# Replacements in a nanobody against a cyanobacterial DUF6972 domain

The target was a DUF6972 domain-containing protein from Cyanophyceae, and the sequence used may be only one domain of it. The binder was a nanobody of 121 residues. Structures and outcomes alike were computed: each statement about binding rests on a score for the predicted interface, not on an experiment.

Target sequence: MQRLLQREGFVHVFNDEATMLRVAQAIIENGEFTGIIRNNERYGLYFASAIGYRIDINGSQIPLHYGEIKVTGDKYHVIPRTRPSQ

Starting nanobody: QVQLQESGGGLVQPGGSLRLSCAASGRIDGPFIMSWFRQAPGKEREFVATARVSNGRTFYADSVQGRFTVSRDNAKNTVYLQMNSLKPEDTAVYYCAILPLRGGGRSNRYWGQGTQVTVSS

In silico complex, binder last:
Amino acid sequence: MQRLLQREGFVHVFNDEATMLRVAQAIIENGEFTGIIRNNERYGLYFASAIGYRIDINGSQIPLHYGEIKVTGDKYHVIPRTRPSQ
Amino acid sequence: QVQLQESGGGLVQPGGSLRLSCAASGRIDGPFIMSWFRQAPGKEREFVATARVSNGRTFYADSVQGRFTVSRDNAKNTVYLQMNSLKPEDTAVYYCAILPLRGGGRSNRYWGQGTQVTVSS
């Protein structure tokens, strides 16, 4: 987290691990495919309630309402975002 | 452990059709993504379609959209790829793959053995 703050100026975090798992399940059940780059699939879904927060170096927080599964190679990440990644 | 078995490949003429099957056996705890990929000789493996991402929803690569259809039989834990209007560029080994969504992003995708599809005159 601290390294990402120093490099990016912010981090995206889920509310907790349970939320991350529920978001992943919801994307599987109801999500939309949003693209492929070099065989890396992306799937996502908007949520009515905040699933996480973007936290900047000053501690300011922005609620995140978009969950995304991003597959890189044979691994995946579940990422809270404001909108689908490009 | 999950085991995947593809079948249904073969030789067809351009414009023909084939139906591939992928049977999954073993235990899968939690959510997962099941997909079709293909690999042509000398090329990288590429995504074809996603089979079990959402309640019957499927997603396709642009190159196969409108020609390929994924369906599933939940009772048999089997996924099908119906390939219509086949073209020579569809020639490849077709792989079924499953990605368990457990372990906080540290799961690995499992692959079947592949089934050869050849589209030639």

The site combined a helix, neighbouring strands and a loop. On the target's helix, I28 offered a greasy surface, while Q25, E29 and N30 were polar. The strands added the aromatic residues Y43 and Y76, the greasy V71 and the acidic E41, and the loop added N39 and D74.

In the starting model, the nanobody's CDR1 lay near the helix and Y43, and CDR2 ran along E29 and N30. CDR3 covered V71 and Y76 and reached E41 and D74 through R109. Each candidate below carried one replacement, made on the current lead.

## R102I

The first candidate replaced R102, in CDR3, with isoleucine. Predicted affinity was essentially unchanged, and the starting design remained the current lead. R102 had used its backbone, not its charged side chain, to hydrogen-bond the target's Y76. I102 kept only a marginal contact there. The arginine side chain had no listed role of its own, which may be why losing its charge mattered so little.

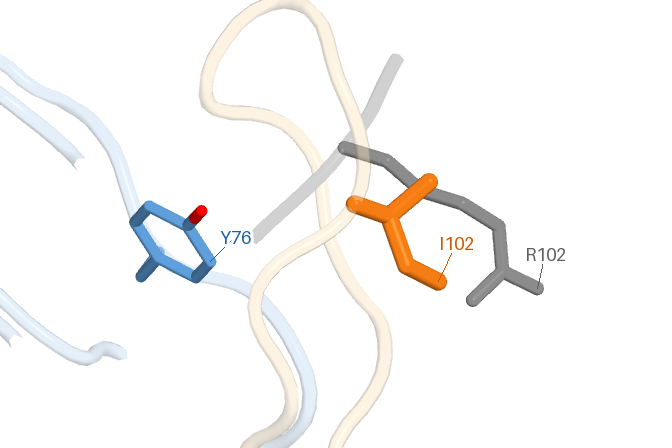
R102I in close-up with target residue Y76; the old side chain is gray, the new one orange and the target blue. Here and below, any dashes link polar atoms that lie close in one sampled model; the description keeps to bonds found in a majority of the models.

## I33R

The next candidate replaced I33, in CDR1, with arginine. Predicted affinity was higher, and I33R became the current lead. I33 had rested against the target's I28 and Y43. R33 stayed against Y43 and its side chain hydrogen-bonded the backbone of I27, I28 and G31. Arginine is long and polar enough to do both, a likely reason for the gain. Nearby, the binder's R52 also picked up a hydrogen bond to the backbone of N30.

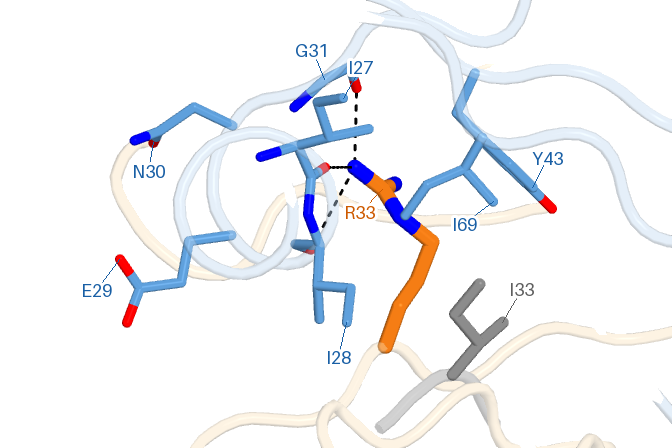
I33R in close-up, with target residues I27, I28, E29, N30, G31, Y43 and I69.

## L99D

This candidate replaced L99, in CDR3, with aspartate. Predicted affinity was far lower, so the I33R design stayed in the lead. L99 had sat against the target's Y43, V71 and Y76. With D99 the modelling gave no placement that could be trusted, so its contacts cannot be read. A charged side chain probably suits this largely nonpolar, aromatic surface badly.

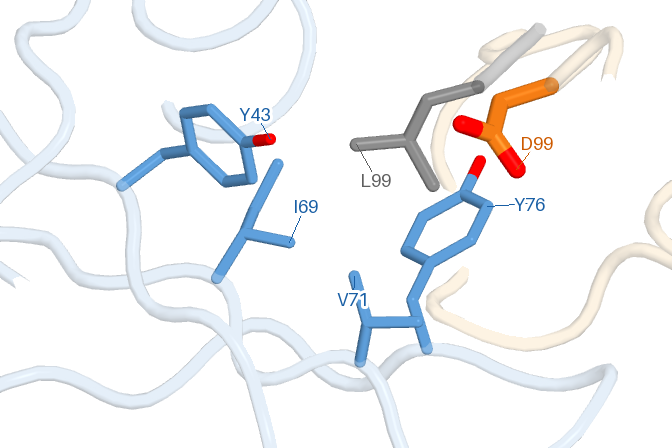
L99D in close-up, with target residues Y43, I69, V71 and Y76.

## P31L

Here P31, in CDR1, was replaced with leucine. Predicted affinity was far lower, and the lead did not change. P31 had touched the target's Q25 and E29 on the helix. No reliable pose emerged for L31. Both residues are nonpolar, so the larger size of leucine is one possible problem beside these polar neighbours.

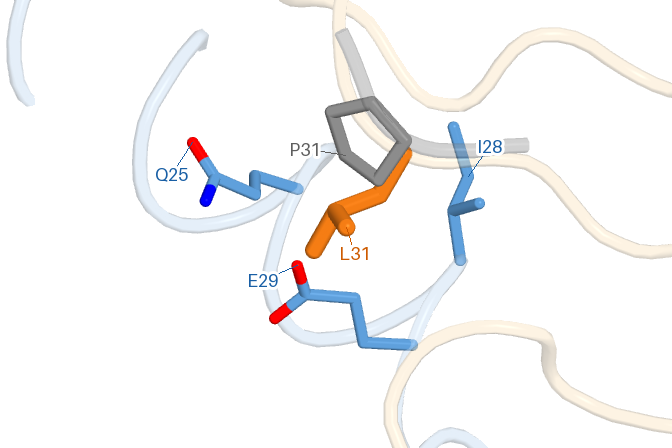
P31L in close-up, laid onto the earlier design's pose, with target residues Q25, I28 and E29.

## L99Q

This candidate returned to L99 and replaced it with glutamine. Predicted affinity was far lower, and the I33R design was kept. The leucine's contacts with the target's Y43, V71 and Y76 were again at stake, and again the model could not place the binder with confidence. Glutamine is uncharged, so charge alone cannot explain the failures here; polarity against a greasy patch is the simpler inference.

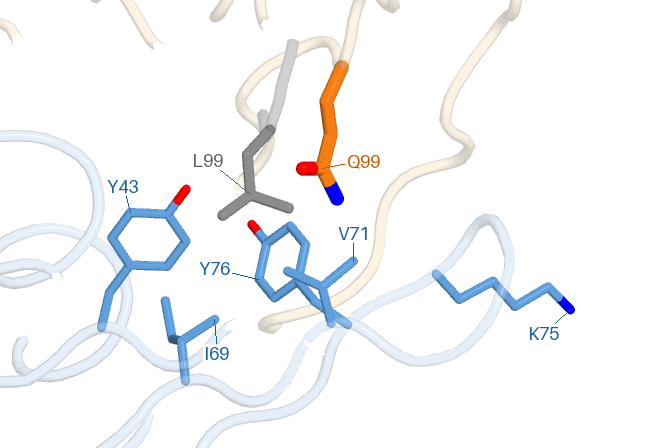
L99Q in close-up, with target residues Y43, I69, V71, K75 and Y76.

## R33T

Next, the newly introduced R33 was replaced with threonine. Predicted affinity was far lower, and R33 was retained. Its side chain had bonded the backbone of the target's I27, I28 and G31 while resting on Y43. T33 had no dependable pose. Threonine is polar but much shorter, and probably cannot span the same set of partners.

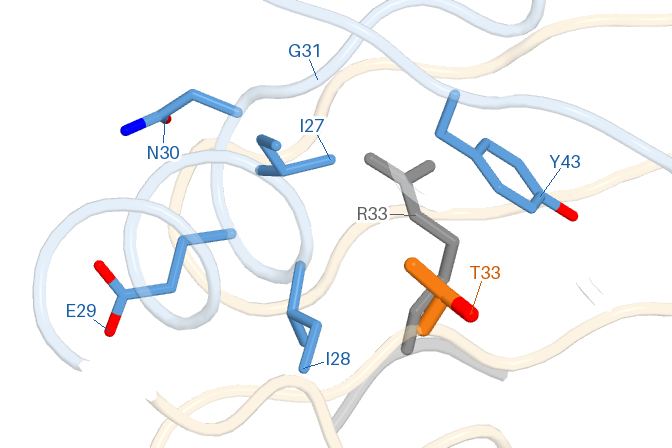
R33T in close-up, laid onto the earlier design's pose, with target residues I27, I28, E29, N30, G31 and Y43.

## V53K

This candidate replaced V53, in CDR2, with lysine. Predicted affinity was higher, and V53K joined I33R in the current lead. V53 had packed against the target's E29 and paired with it backbone to backbone. K53 kept both contacts and added a salt bridge to the same glutamate. Opposite charges offer a natural explanation, although several CDR3 contacts with Y76 and D74 also changed.

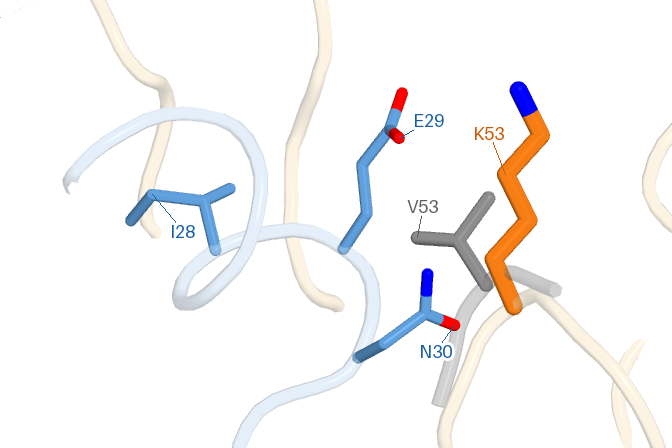
V53K in close-up, with target residues I28, E29 and N30.

## R33S

R33 was then replaced with serine. Predicted affinity was far lower, and the lead was unchanged. In this lead R33 touched the target's I28 as well as Y43, alongside its hydrogen bonds to the helix end and G31. S33 gave no trustworthy pose. Like threonine, serine is polar but small, so polarity without reach did not appear to be enough.

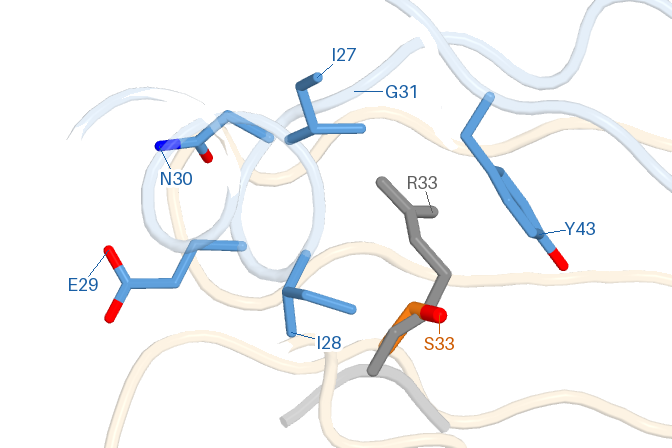
R33S in close-up, laid onto the earlier design's pose, with target residues I27, I28, E29, N30, G31 and Y43.

## R109Q

This candidate replaced R109, near the end of CDR3, with glutamine. Predicted affinity was far lower, and R109 stayed. It had formed a salt bridge with the target's E41, and had packed on D74 and paired with its backbone. The placement of Q109 was too uncertain to interpret. Glutamine carries no positive charge to answer these two acidic residues, the likeliest source of the loss.

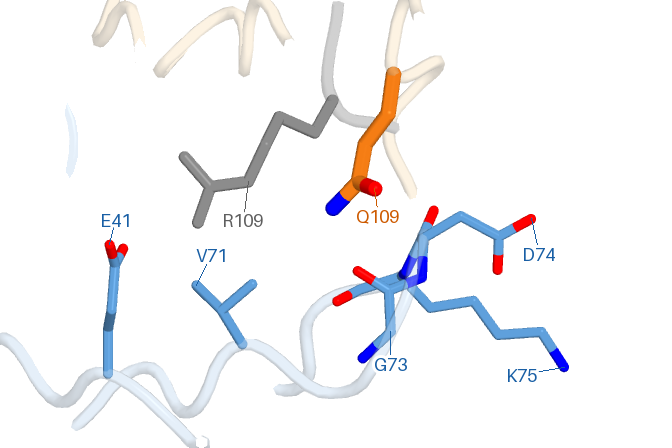
R109Q in close-up, with target residues E41, V71, G73, D74 and K75.

## R52T

Here R52, in CDR2, was replaced with threonine. Predicted affinity was about the same, so the lead stood. R52 had packed on the target's N30 and hydrogen-bonded its backbone through the side chain. T52 kept the packing without that bond. The bond was apparently dispensable, and threonine's smaller size was tolerated.

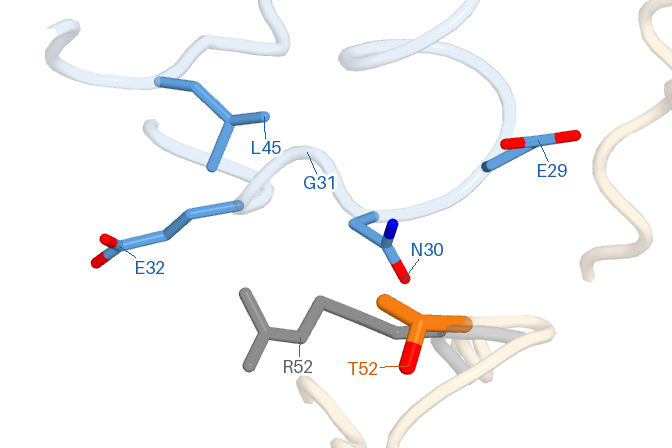
R52T in close-up, with target residues E29, N30, G31, E32 and L45.

## L99P

L99 was next replaced with proline. Predicted affinity was lower, and leucine was kept. L99 had by now settled against the target's I28, V71 and Y76. P99 had only a slight contact with Y43, and the whole binder shifted on the target. Proline is nonpolar but smaller than leucine, so it probably fills this surface less well.

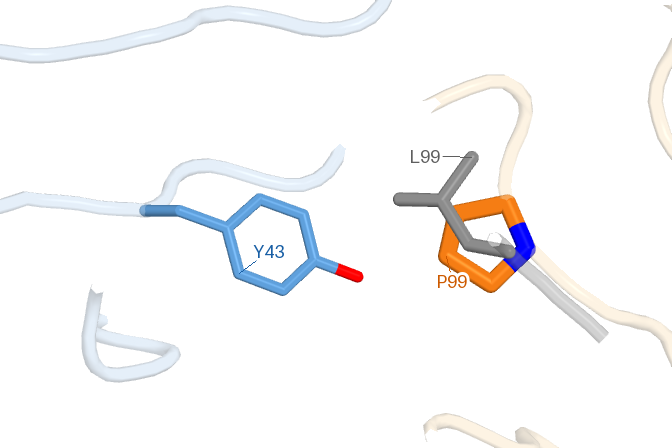
L99P in close-up, with the old binder laid onto the new pose and target residue Y43 drawn.

## L99G

The same position was then given glycine. Predicted affinity was far lower, and the lead did not move. The leucine's contacts with the target's I28, V71 and Y76 had no substitute, since glycine has no side chain to offer. The model found no credible pose, which fits a need for nonpolar bulk here.

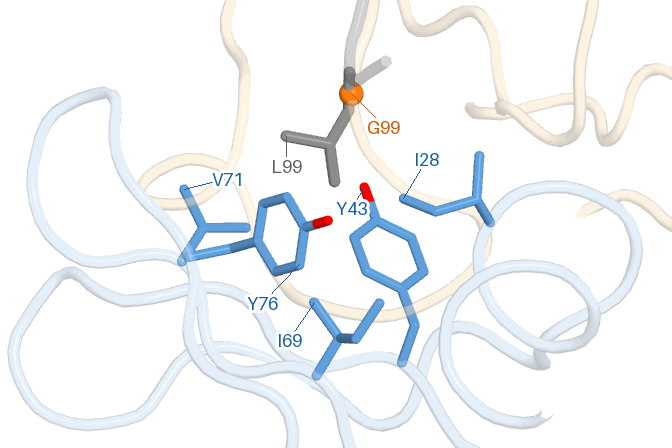
L99G in close-up, laid onto the earlier design's pose, with target residues I28, Y43, I69, V71 and Y76.

## P31A

This candidate replaced P31 with alanine. Predicted affinity was higher, and P31A was carried forward with I33R and V53K. P31 had touched the target's Q25 and E29; A31 kept only E29. The direct contacts therefore shrank and do not explain the gain. Alanine's small size at least appears acceptable, and T50 regained its packing on Y43.

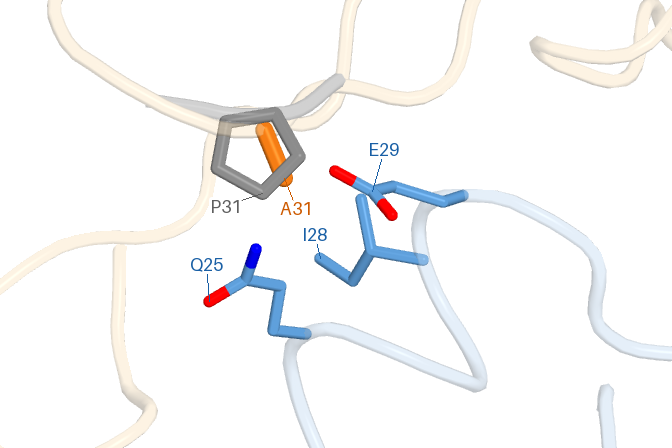
P31A in close-up, with target residues Q25, I28 and E29.

## S107A

S107, in CDR3, was replaced with alanine. Predicted affinity was higher, and S107A was added to the current lead. S107 had packed on the target's Y76. A107 kept that contact and gained a backbone-to-backbone hydrogen bond with the same residue. A small nonpolar side chain may suit the tyrosine ring better than a hydroxyl. L99 also packed on Y43 and V71 in the new model.

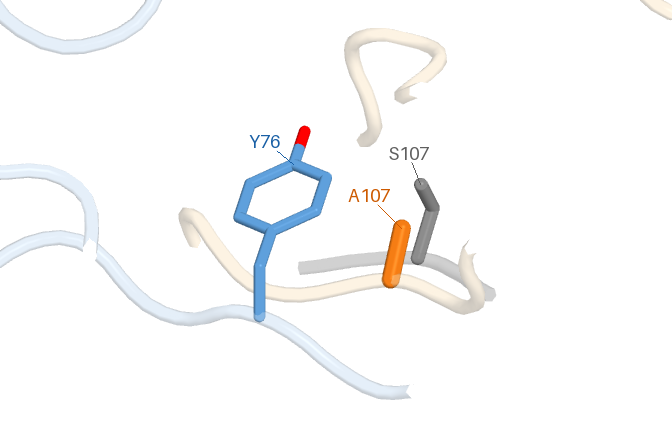
S107A in close-up, with target residue Y76.

## R33I

This candidate put isoleucine, the starting residue, back at position 33. Predicted affinity was far lower, and R33 was kept. I33 still packed on the target's I28 and Y43, just as R33 had, but the side-chain hydrogen bonds to the backbone of I27, I28 and G31 were gone. Because the packing survived, the missing polar contacts are the probable cost.

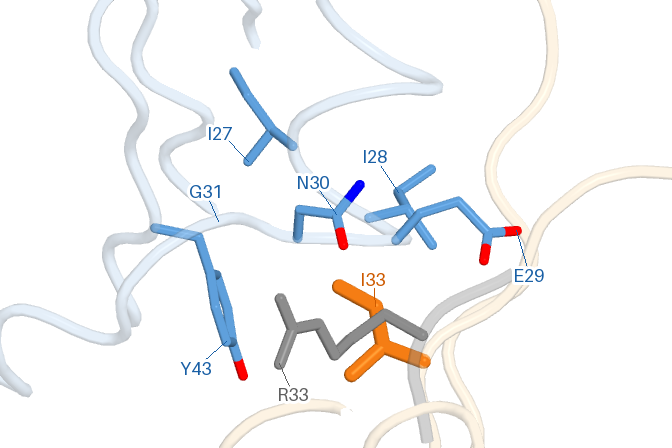
R33I in close-up, with target residues I27, I28, E29, N30, G31 and Y43.

## K53S

K53 was replaced with serine. Predicted affinity was far lower, and K53 remained. The lysine had packed on the target's E29, paired with its backbone and formed a salt bridge. S53 kept only a side-chain hydrogen bond to the backbone of E29. Serine lacks both the positive charge and the length of lysine, which probably accounts for part of the drop.

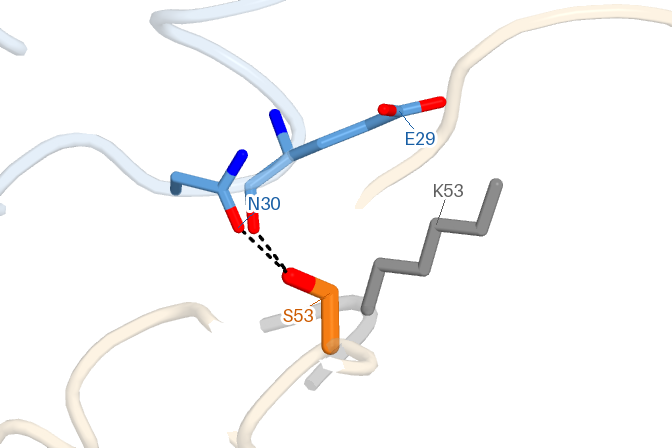
K53S in close-up, with target residues E29 and N30.

## S54E

This candidate replaced S54, in CDR2, with glutamate. Predicted affinity was far lower, and serine was retained. S54 had hydrogen-bonded the target's N30 through both backbone and side chain. E54 kept the backbone bond and packed on N30, but lost the side-chain bond. Its larger, negative side chain may also be unwelcome so close to the acidic E29.

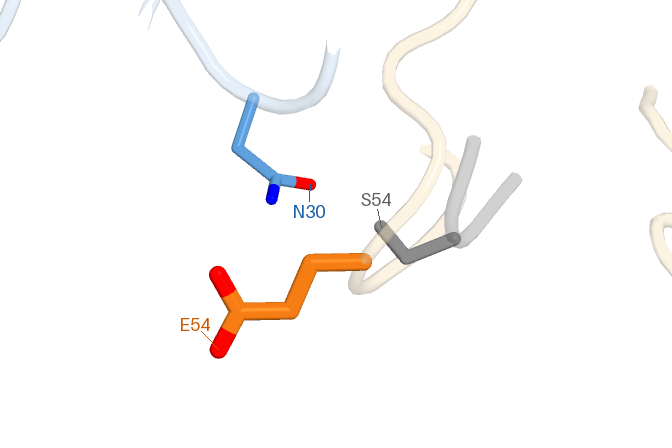
S54E in close-up, with target residue N30.

## P100G

The last candidate replaced P100, in CDR3, with glycine. Predicted affinity was far lower, and the lead was unchanged. The backbone of P100 had hydrogen-bonded the target's Y76. G100 made no lasting contact, and the binder shifted. Glycine lacks proline's ring and may hold the loop less firmly, but the contacts alone do not settle the cause.

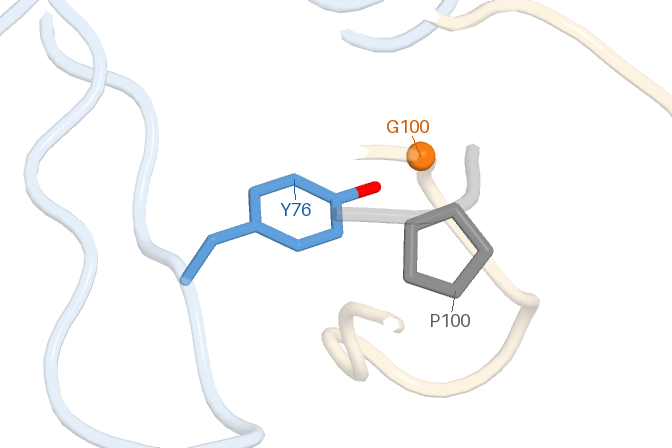
P100G in close-up, with target residue Y76.

## The final design

The best design overall was the lead set by S107A, which combined I33R, V53K, P31A and S107A. Its predicted affinity was far higher than that of the starting nanobody, and its modelled interface was confident.

Final nanobody: QVQLQESGGGLVQPGGSLRLSCAASGRIDGAFRMSWFRQAPGKEREFVATARKSNGRTFYADSVQGRFTVSRDNAKNTVYLQMNSLKPEDTAVYYCAILPLRGGGRANRYWGQGTQVTVSS

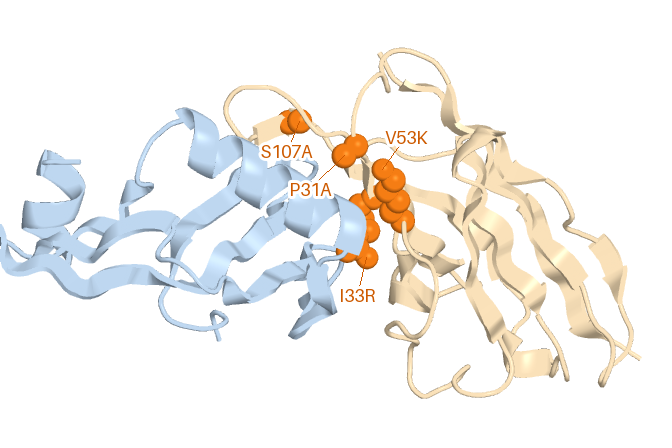
The whole final complex, target pale blue and binder pale orange, with side chains that differ from the start as orange spheres.

## What this target wants from a binder

The predictions favor a nonpolar, leucine-sized side chain at binder position 99, facing the target's I28, Y43, V71 and Y76. Aspartate, glutamine, glycine and proline all scored lower there, proline less severely than the rest.

At position 33 they favor arginine, which combines packing on I28 and Y43 with hydrogen bonds to the target's backbone. Serine and threonine were probably too short, and isoleucine could pack but not bond.

Positive charge is favored where the target is acidic: lysine at 53 beside E29, and arginine at 109 beside E41 and D74. Valine at 53 was workable but scored below lysine, and serine fell far below it. Glutamine was the only alternative tried at 109.

Small residues are favored at 31 and 107. Alanine beat proline at 31, where leucine failed, and beat serine at 107, though the reason at 31 is unclear. Serine at 54 and proline at 100 are also worth keeping, on the evidence of a single replacement each. Positions 52 and 102 looked more forgiving, since threonine and isoleucine respectively changed little.

What to avoid, on these predictions, is polarity or lost bulk at 99, a short side chain at 33, and a negative charge at 54, near E29.